# Shaping a nanobody against a PemK/MazF family toxin

The target, a type II toxin-antitoxin system PemK/MazF family toxin from Verrucomicrobiota: MPLARRGEIWLIDLGFAAKTRPAVVLSVGFSDDERAIVSFVPRTTSVRGTRYEVPHIARGFEPGAFDAQGISGLPSAKLIRKLGGVEPAVLAAVEDSVRRWLGLA

The starting binder, a nanobody (VHH): EVQLVESGGGLVQPGGSLTLSCAASGSVSGILATAWYRQAPGKKRELVAGISSSGDTGYMDSVKGRFTISRDNAKNSVYLQMNSLRAEDTAVYYCAAFHAGAGDNNWYWGQGTLVTVSS

Structure prediction before any mutation:
Amino acid sequence: MPLARRGEIWLIDLGFAAKTRPAVVLSVGFSDDERAIVSFVPRTTSVRGTRYEVPHIARGFEPGAFDAQGISGLPSAKLIRKLGGVEPAVLAAVEDSVRRWLGLA
Amino acid sequence: EVQLVESGGGLVQPGGSLTLSCAASGSVSGILATAWYRQAPGKKRELVAGISSSGDTGYMDSVKGRFTISRDNAKNSVYLQMNSLRAEDTAVYYCAAFHAGAGDNNWYWGQGTLVTVSS
Repeated sequence: MPLARRGEIWLIDLGFAAKTRPAVVLSVGFSDDERAIVSFVPRTTSVRGTRYEVPHIARGFEPGAFDAQGISGLPSAKLIRKLGGVEPAVLAAVEDSVRRWLGLA
Repeated sequence: EVQLVESGGGLVQPGGSLTLSCAASGSVSGILATAWYRQAPGKKRELVAGISSSGDTGYMDSVKGRFTISRDNAKNSVYLQMNSLRAEDTAVYYCAAFHAGAGDNNWYWGQGTLVTVSS
């Protein structure tokens, strides 16, 4: 399957209750001797306006936000299909929110 | 820093129309998105409509076809045109802007404006 790239939005199989969710990929690519894992921030339409949410208003999507508090990793095989990508400024904002959530400089 | 001032709320009959305004000042060039939220008594705040810096718009399902969000860049203002209003639209409406700058909190909120839909 194609390698997911940073800033791409993918539909991801969360593995329970037939639940799928759009998410923005943050991880870099992996080589054959590394784990086939993708790290991502899920998109929610249950937006609260927290400092860890980055709003995402885009054609083809119900209004929502990327919720940095939900940052996760799953096998790359859980990626279902690419839905698009985010603008560089939105990706940078998601990165900043993850940094803030995880307590990183 | 961004300051947001809402106006246009009020009492309106079911089926009526109202236009909400949100005027932004300060560091407006860094705003990535402006959105209208609403909160009814005893309910959680919910996202009603949003507009991105590129002009893309989005609406919650219950307001599609009735509400229109728009932006006037010359006035640094975002508007919510609300048509065919229903009792369930009664809420305090908040304008919120997300600013791309570094900091502890990127969200800026207005004071809220009350919309009451009642006969």

Residues are numbered sequentially along each chain, without an antibody numbering scheme. All structures and binding outcomes here are computed predictions, and none has been measured.

The site on the target combines a stretch of loop and strand, from Val47 to Gly64, with a helix running through Ala89, Ala93, Asp96 and Arg100. At the start, the binder's framework residues Tyr37 and Leu47 lie against target Val47, CDR1 meets target Pro55 and Ala89, and CDR2 reaches target Ala58. CDR3 bridges the two parts of the site. Each trial is compared with the parent sequence, the best design up to that point.

## CDR2 and the target loop around Ile57

Trial 1 changes Asp56 to Leu in CDR2, and the predicted effect is neutral. The aspartate rests against target Ala58, whereas leucine only grazes target Ile57, Ala58, Arg59 and Glu87. Binder Ser54 picks up a hydrogen bond to target Glu87, which may offset the looser packing. Asp56 stays.

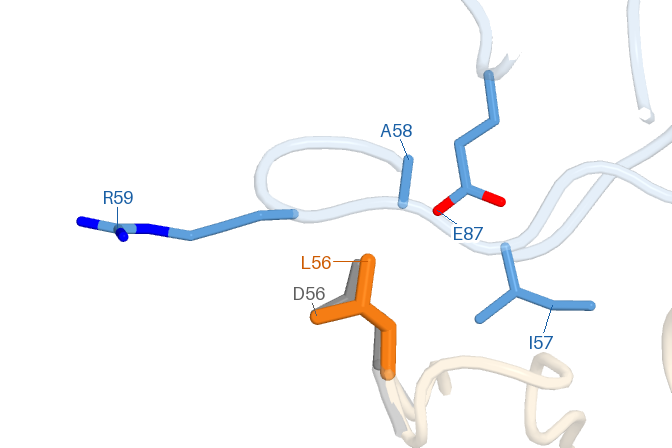
Binder Asp56 (old side chain, gray) to Leu (new side chain, orange), with target Ile57, Ala58, Arg59 and Glu87 (blue). Dashes in these pictures mark polar contacts in a single prediction; the text goes by what most predictions agree on, which may be fewer bonds.

In trial 2, Ile51 to Leu, also in CDR2, ranks level with the parent sequence and is not kept. Both isomers merely brush target Ile57, so moving the branch point of the side chain probably changes little that the target can sense.

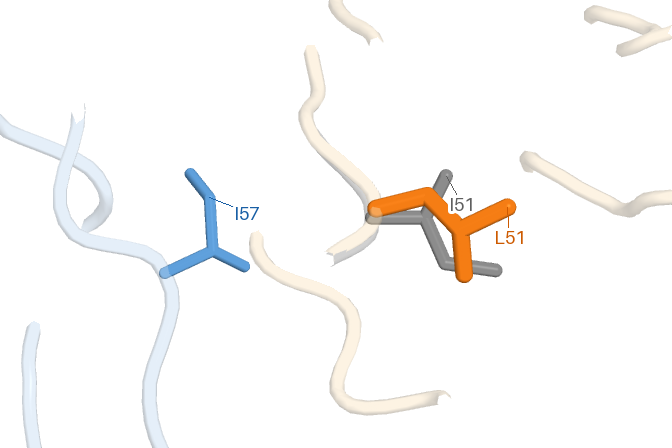
Binder Ile51 to Leu, beside target Ile57.

## CDR2 and CDR3 across loop, strand and helix

Trial 3 combines Tyr59 to Met in CDR2 with Asn105 to Trp in CDR3, for a predicted gain. Binder position 59 remains at the fringe, near target Pro63. Position 105 switches partners: asparagine lies against target Arg51, while tryptophan covers Ala92, Ala93, Asp96 and Arg100 of the target helix and hydrogen-bonds to Asp96. Small alanines leave room for a broad ring, and the indole NH can donate to a carboxylate.

Elsewhere, binder Phe98 loses contact with target Val54 and Ala93, and binder Asn106 loses its hydrogen bond to target Arg100. Target Glu87 gains a hydrogen bond from binder Ser54 but also comes near the similarly charged binder Asp56. The tryptophan's contacts are suggestive, but this trial cannot separate the two replacements. Both enter the parent sequence.

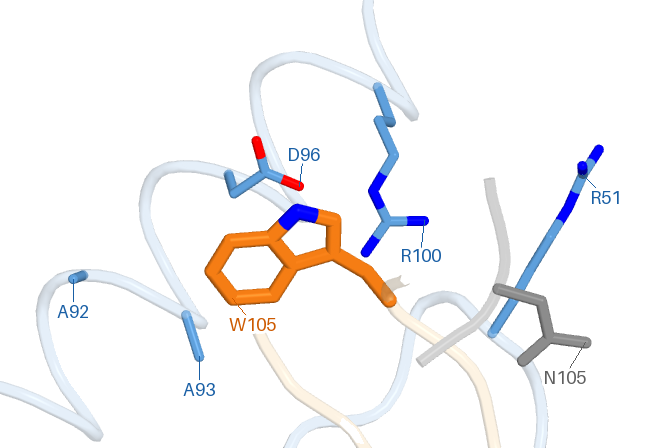
Binder Asn105 to Trp, with target Arg51, Ala92, Ala93, Asp96 and Arg100.

With Gly50 to Ile in CDR2, the design in trial 4 is far less likely to bind, by the model. Glycine lies just within reach of target Ile57, and the variant cannot be placed reliably on the target. A bulky, branched side chain may simply have no room here. Gly50 is retained.

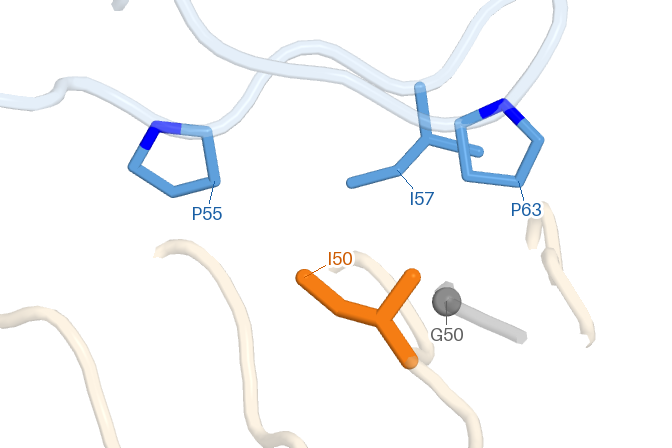
Binder Gly50 to Ile, with target Pro55, Ile57 and Pro63.

## CDR3 over target Pro55

Trial 5 takes Phe98 to His in CDR3, and the design ranks lower, so Phe98 remains. Either ring sits against target Pro55, and the contacts alone do not explain the drop. One possibility is that the smaller, more polar imidazole is a poorer partner for proline's nonpolar ring.

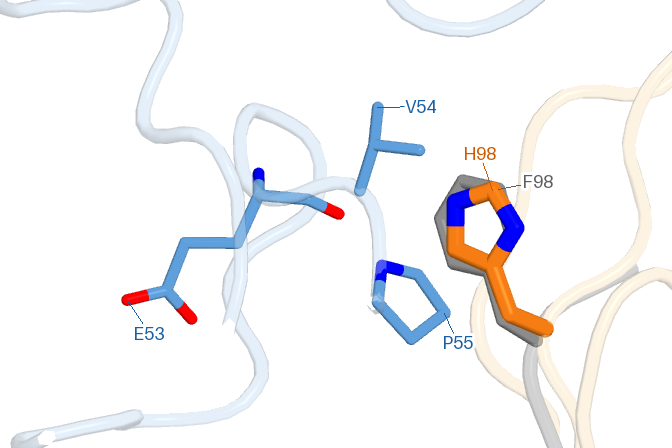
Binder Phe98 to His, with target Glu53, Val54 and Pro55.

Phe98 to Tyr, in trial 6, leaves the prediction essentially unchanged. Tyrosine keeps the contact with target Pro55 and adds one with target Ala93, to no clear benefit. Read alongside histidine, this suggests that a six-membered aromatic ring suits the position and an added hydroxyl is tolerated. The parent sequence keeps phenylalanine.

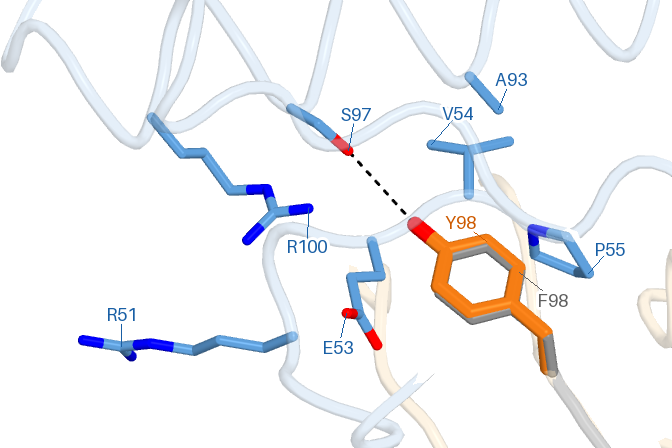
Binder Phe98 to Tyr, among target residues including Val54, Pro55, Ala93 and Ser97.

## CDR2 beside target Pro63

Trial 7 changes Gly58 to Ala in CDR2, and the predicted effect is positive. Glycine makes only glancing contact with target Ile57 and Pro63, whereas alanine settles against Pro63. Its methyl group plausibly fills a small nonpolar gap, and it may also steady the binder's backbone. Ala58 joins the parent sequence.

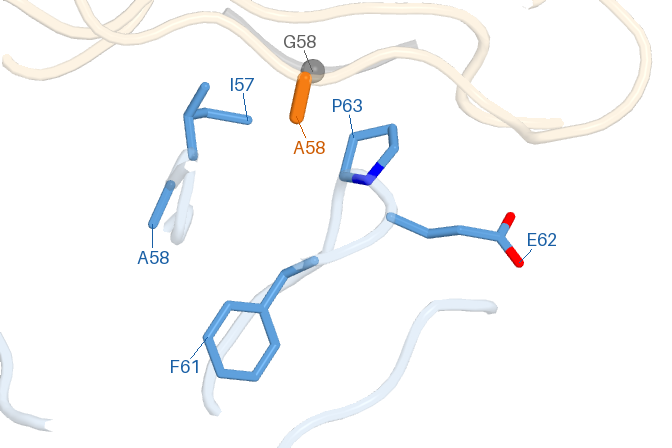
Binder Gly58 to Ala, with target Ile57, Ala58, Phe61, Glu62 and Pro63.

Trial 8 repeats Gly50 to Ile on the updated parent sequence and brings a large predicted loss. Glycine now skims both Ile57 and Pro63 of the target, and isoleucine again yields no dependable model of the complex. The same result in two backgrounds supports the inference that space is tight, and Gly50 stays.

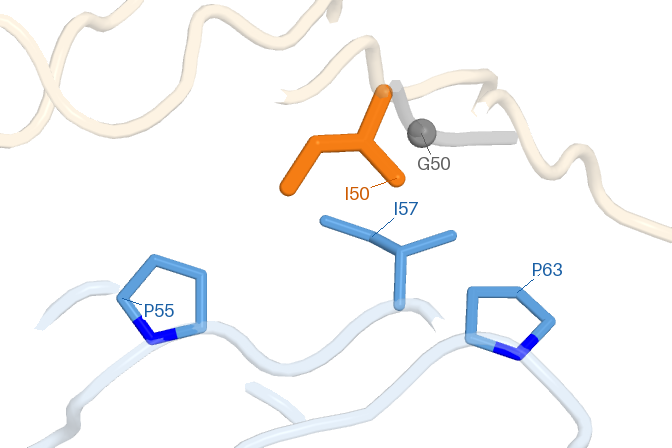
Binder Gly50 to Ile, near target Pro55, Ile57 and Pro63.

In trial 9, binder Ala58 to Trp ranks far lower and is discarded. Tryptophan still reaches target Pro63, and binder Asp56 regains target Ala58, but framework residues Tyr37 and Leu47 both lose target Val47. Binder Asp61 also parts from target Glu62, which should ease some repulsion. The large ring seems to lever the framework away, so a contact preserved locally can hide a cost elsewhere.

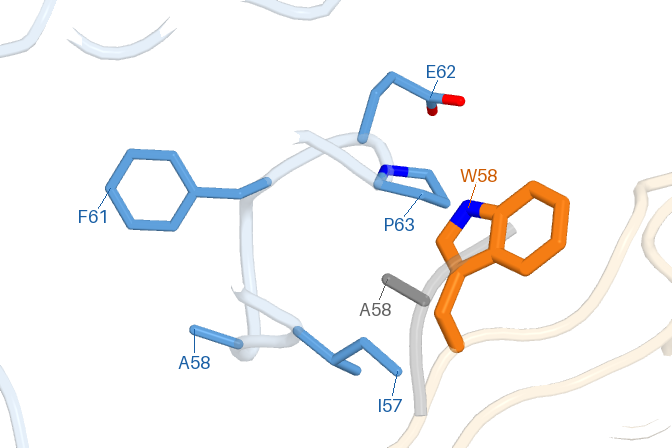
Binder Ala58 to Trp, with target Ile57, Ala58, Phe61, Glu62 and Pro63.

## CDR3 along the target backbone

Trial 10 replaces Trp107 with Pro in CDR3, and the design is predicted to bind far worse. Tryptophan lies across target Gly49, Thr50 and Pro55 and hydrogen-bonds to the backbone of target Thr50 and Glu53. With proline, the binder's placement becomes uncertain. Proline offers neither a broad ring nor an NH donor, and it constrains the loop; any of these could contribute. Trp107 is retained.

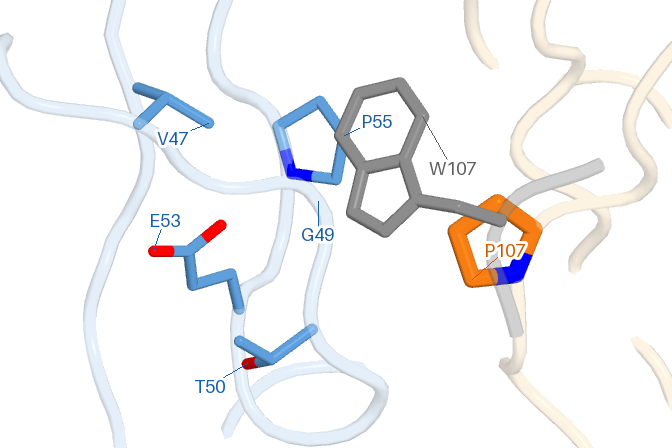
Binder Trp107 to Pro, with target Val47, Gly49, Thr50, Glu53 and Pro55.

## Back at target Pro63

For binder Ala58 to Ile, in trial 11, the predicted effect is strongly negative. Alanine fits against target Pro63, but the variant gives no trustworthy arrangement from which to read contacts. Together with glycine and tryptophan, it points to a space that takes a methyl group and little more. Alanine stays.

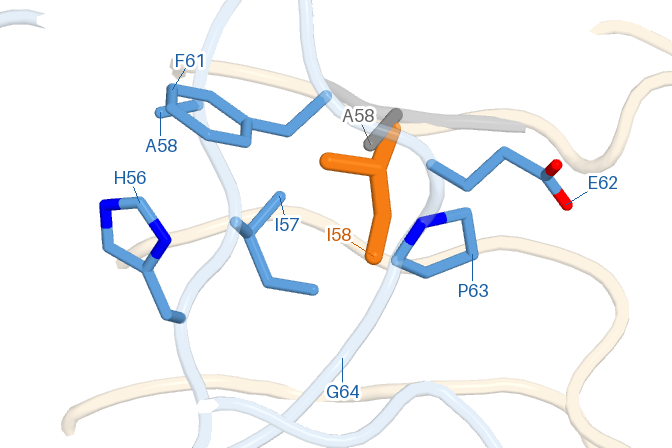
Binder Ala58 to Ile, laid onto the earlier design's pose, with target residues including Ile57, Phe61 and Pro63.

## CDR3 and the target helix

Trial 12 changes Ala100 to Lys in CDR3, and the design is predicted to bind better. Alanine has no consistent partner on the target, while the long, positively charged lysine reaches target Asp96 and forms a salt bridge. Binder Leu32 also gains contact with target Pro55, and binder Phe98 with target Glu53 and Val54, so the charge pair may help seat the surrounding loops. Lys100 is carried forward.

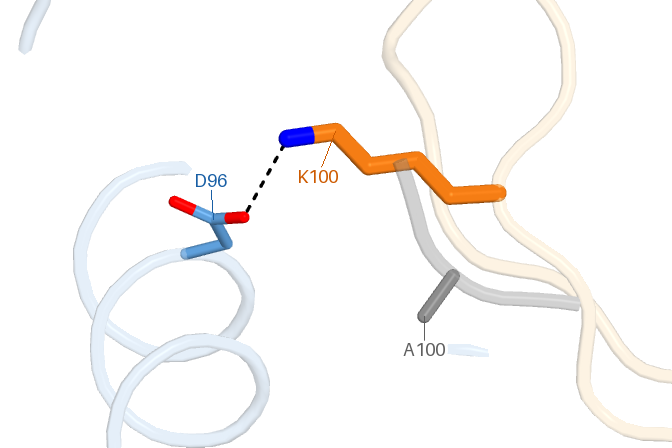
Binder Ala100 to Lys, with target Asp96.

A predicted loss follows Trp105 to Tyr in trial 13. Tyrosine still covers target Ala93 and Asp96, but the hydrogen bond to Asp96 and the backbone hydrogen bond to target Arg100 disappear. Binder Leu32 also loses target Pro55 and Ala89, and binder Phe98 loses target Glu53. An aromatic ring alone seems insufficient: the indole's size and the position of its donor probably both matter. Trp105 remains.

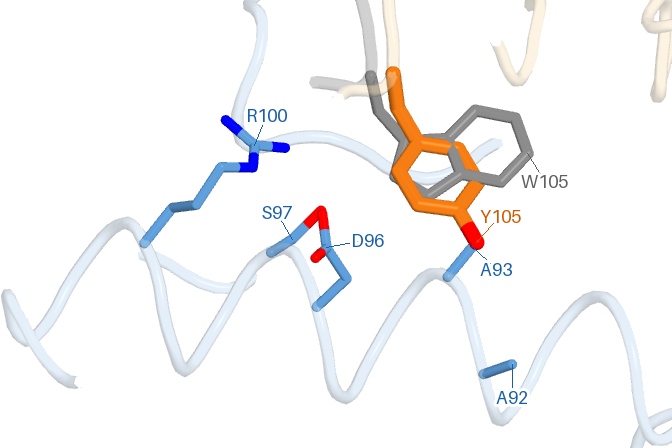
Binder Trp105 to Tyr, with target Ala92, Ala93, Asp96, Ser97 and Arg100.

Trial 14, Asp104 to Asn in CDR3, produces neither a predicted gain nor a loss. Both side chains rest against target Arg100, although binder Trp109 slips from target Gly49 in the variant. An aspartate next to an arginine might look like an important charge pair, yet the neutral amide does about as well, suggesting that the charge adds little. The parent sequence is unchanged.

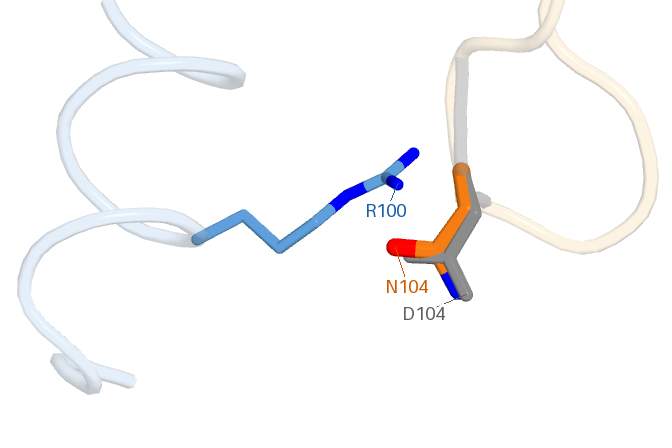
Binder Asp104 to Asn, beside target Arg100.

With Asn106 to Ala in CDR3, the design in trial 15 is about as likely to bind as before, by the model. Asparagine by now only brushes target Arg51, and alanine makes no lasting contact, so there is apparently little to lose. The replacement is not adopted.

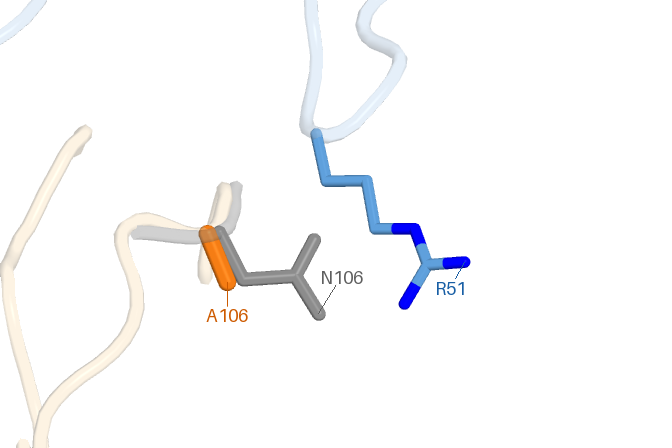
Binder Asn106 to Ala, with target Arg51.

Trial 16 pairs Phe98 to Ile with Asp104 to Gly, and the design ranks far lower. Isoleucine keeps target Pro55 but gives up Glu53 and Val54, while glycine hardly reaches target Arg100. Binder Leu32 and Ala33 both leave target Pro55, and the salt bridge from binder Lys100 to target Asp96 breaks. A new contact between binder Ala58 and target Ile57 does not compensate. Losing the flat ring, loosening CDR3 with glycine, or both could be responsible, and neither replacement is kept.

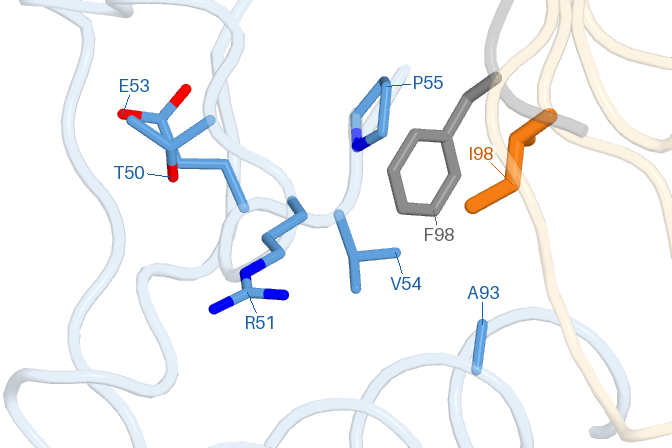
Binder Phe98 to Ile, with target Thr50, Arg51, Glu53, Val54, Pro55 and Ala93.

## CDR2 facing target Ile57 and Pro63

Trial 17 changes Ile51 to Met, with no appreciable predicted effect. Methionine, like isoleucine and leucine, only grazes target Ile57, so this position appears to accept several nonpolar shapes. Binder Trp109 again loses target Gly49 without evident cost. Ile51 stays.

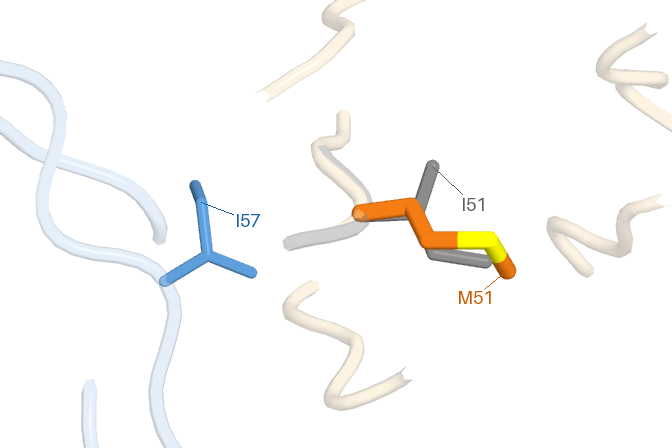
Binder Ile51 to Met, beside target Ile57.

Trial 18 combines binder Ile51 to Gln with Ala58 to Ile, for a large predicted loss. The parent sequence touches target Ile57 lightly and Pro63 more fully at these positions, while the variant cannot be positioned with any certainty. Isoleucine at 58 is already very unfavorable alone in trial 11, so it could account for this result, and the effect of glutamine remains unknown. Both are dropped.

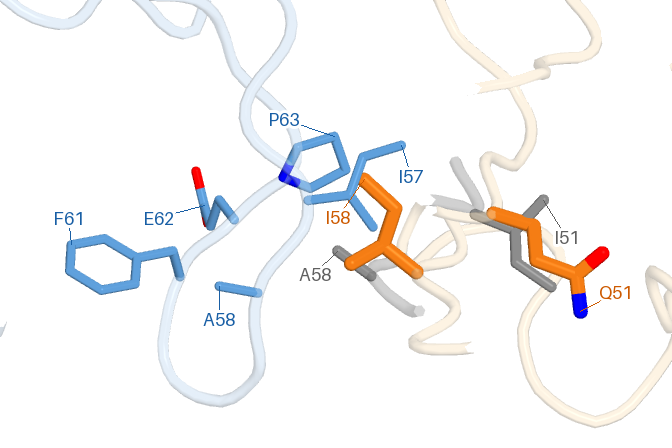
Binder Ala58 to Ile and Ile51 to Gln, with target Ile57, Ala58, Phe61, Glu62 and Pro63.

## The whole interface

The best design overall is the one from trial 12: EVQLVESGGGLVQPGGSLTLSCAASGSVSGILATAWYRQAPGKKRELVAGISSSGDTAMMDSVKGRFTISRDNAKNSVYLQMNSLRAEDTAVYYCAAFHKGAGDWNWYWGQGTLVTVSS

It carries Gly58 to Ala, Tyr59 to Met, Ala100 to Lys and Asn105 to Trp. It ranks far higher than the starting design, and its interface is predicted with confidence.

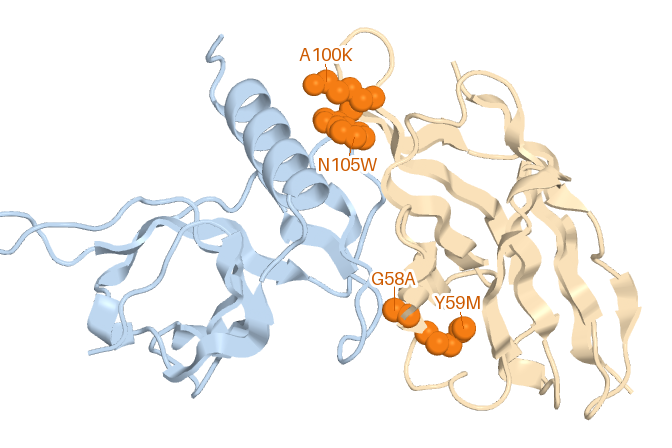
The final complex, with the target pale blue, the binder pale orange and the side chains that differ from the start as orange spheres.

Against this target, the predictions favor an aromatic CDR3 that spans strand and helix. At binder position 98, phenylalanine or tyrosine suits target Pro55, which binder Leu32 and Ala33 also contact. Binder Trp107 supplies broad packing and hydrogen bonds to the target backbone. On the helix, the favored arrangement is binder Trp105 over target Ala93 and Asp96, with the positive charge of binder Lys100 paired to that same aspartate.

In CDR2, the predictions favor small residues, glycine at 50 and alanine at 58, with framework Tyr37 and Leu47 seated against target Val47. Binder positions 51, 56, 104 and 106 tolerate the single replacements tried but gain nothing from them. The changes to avoid, by the model, are bulk at 50 or 58, histidine at 98, tyrosine at 105, proline at 107, and isoleucine at 98 combined with glycine at 104.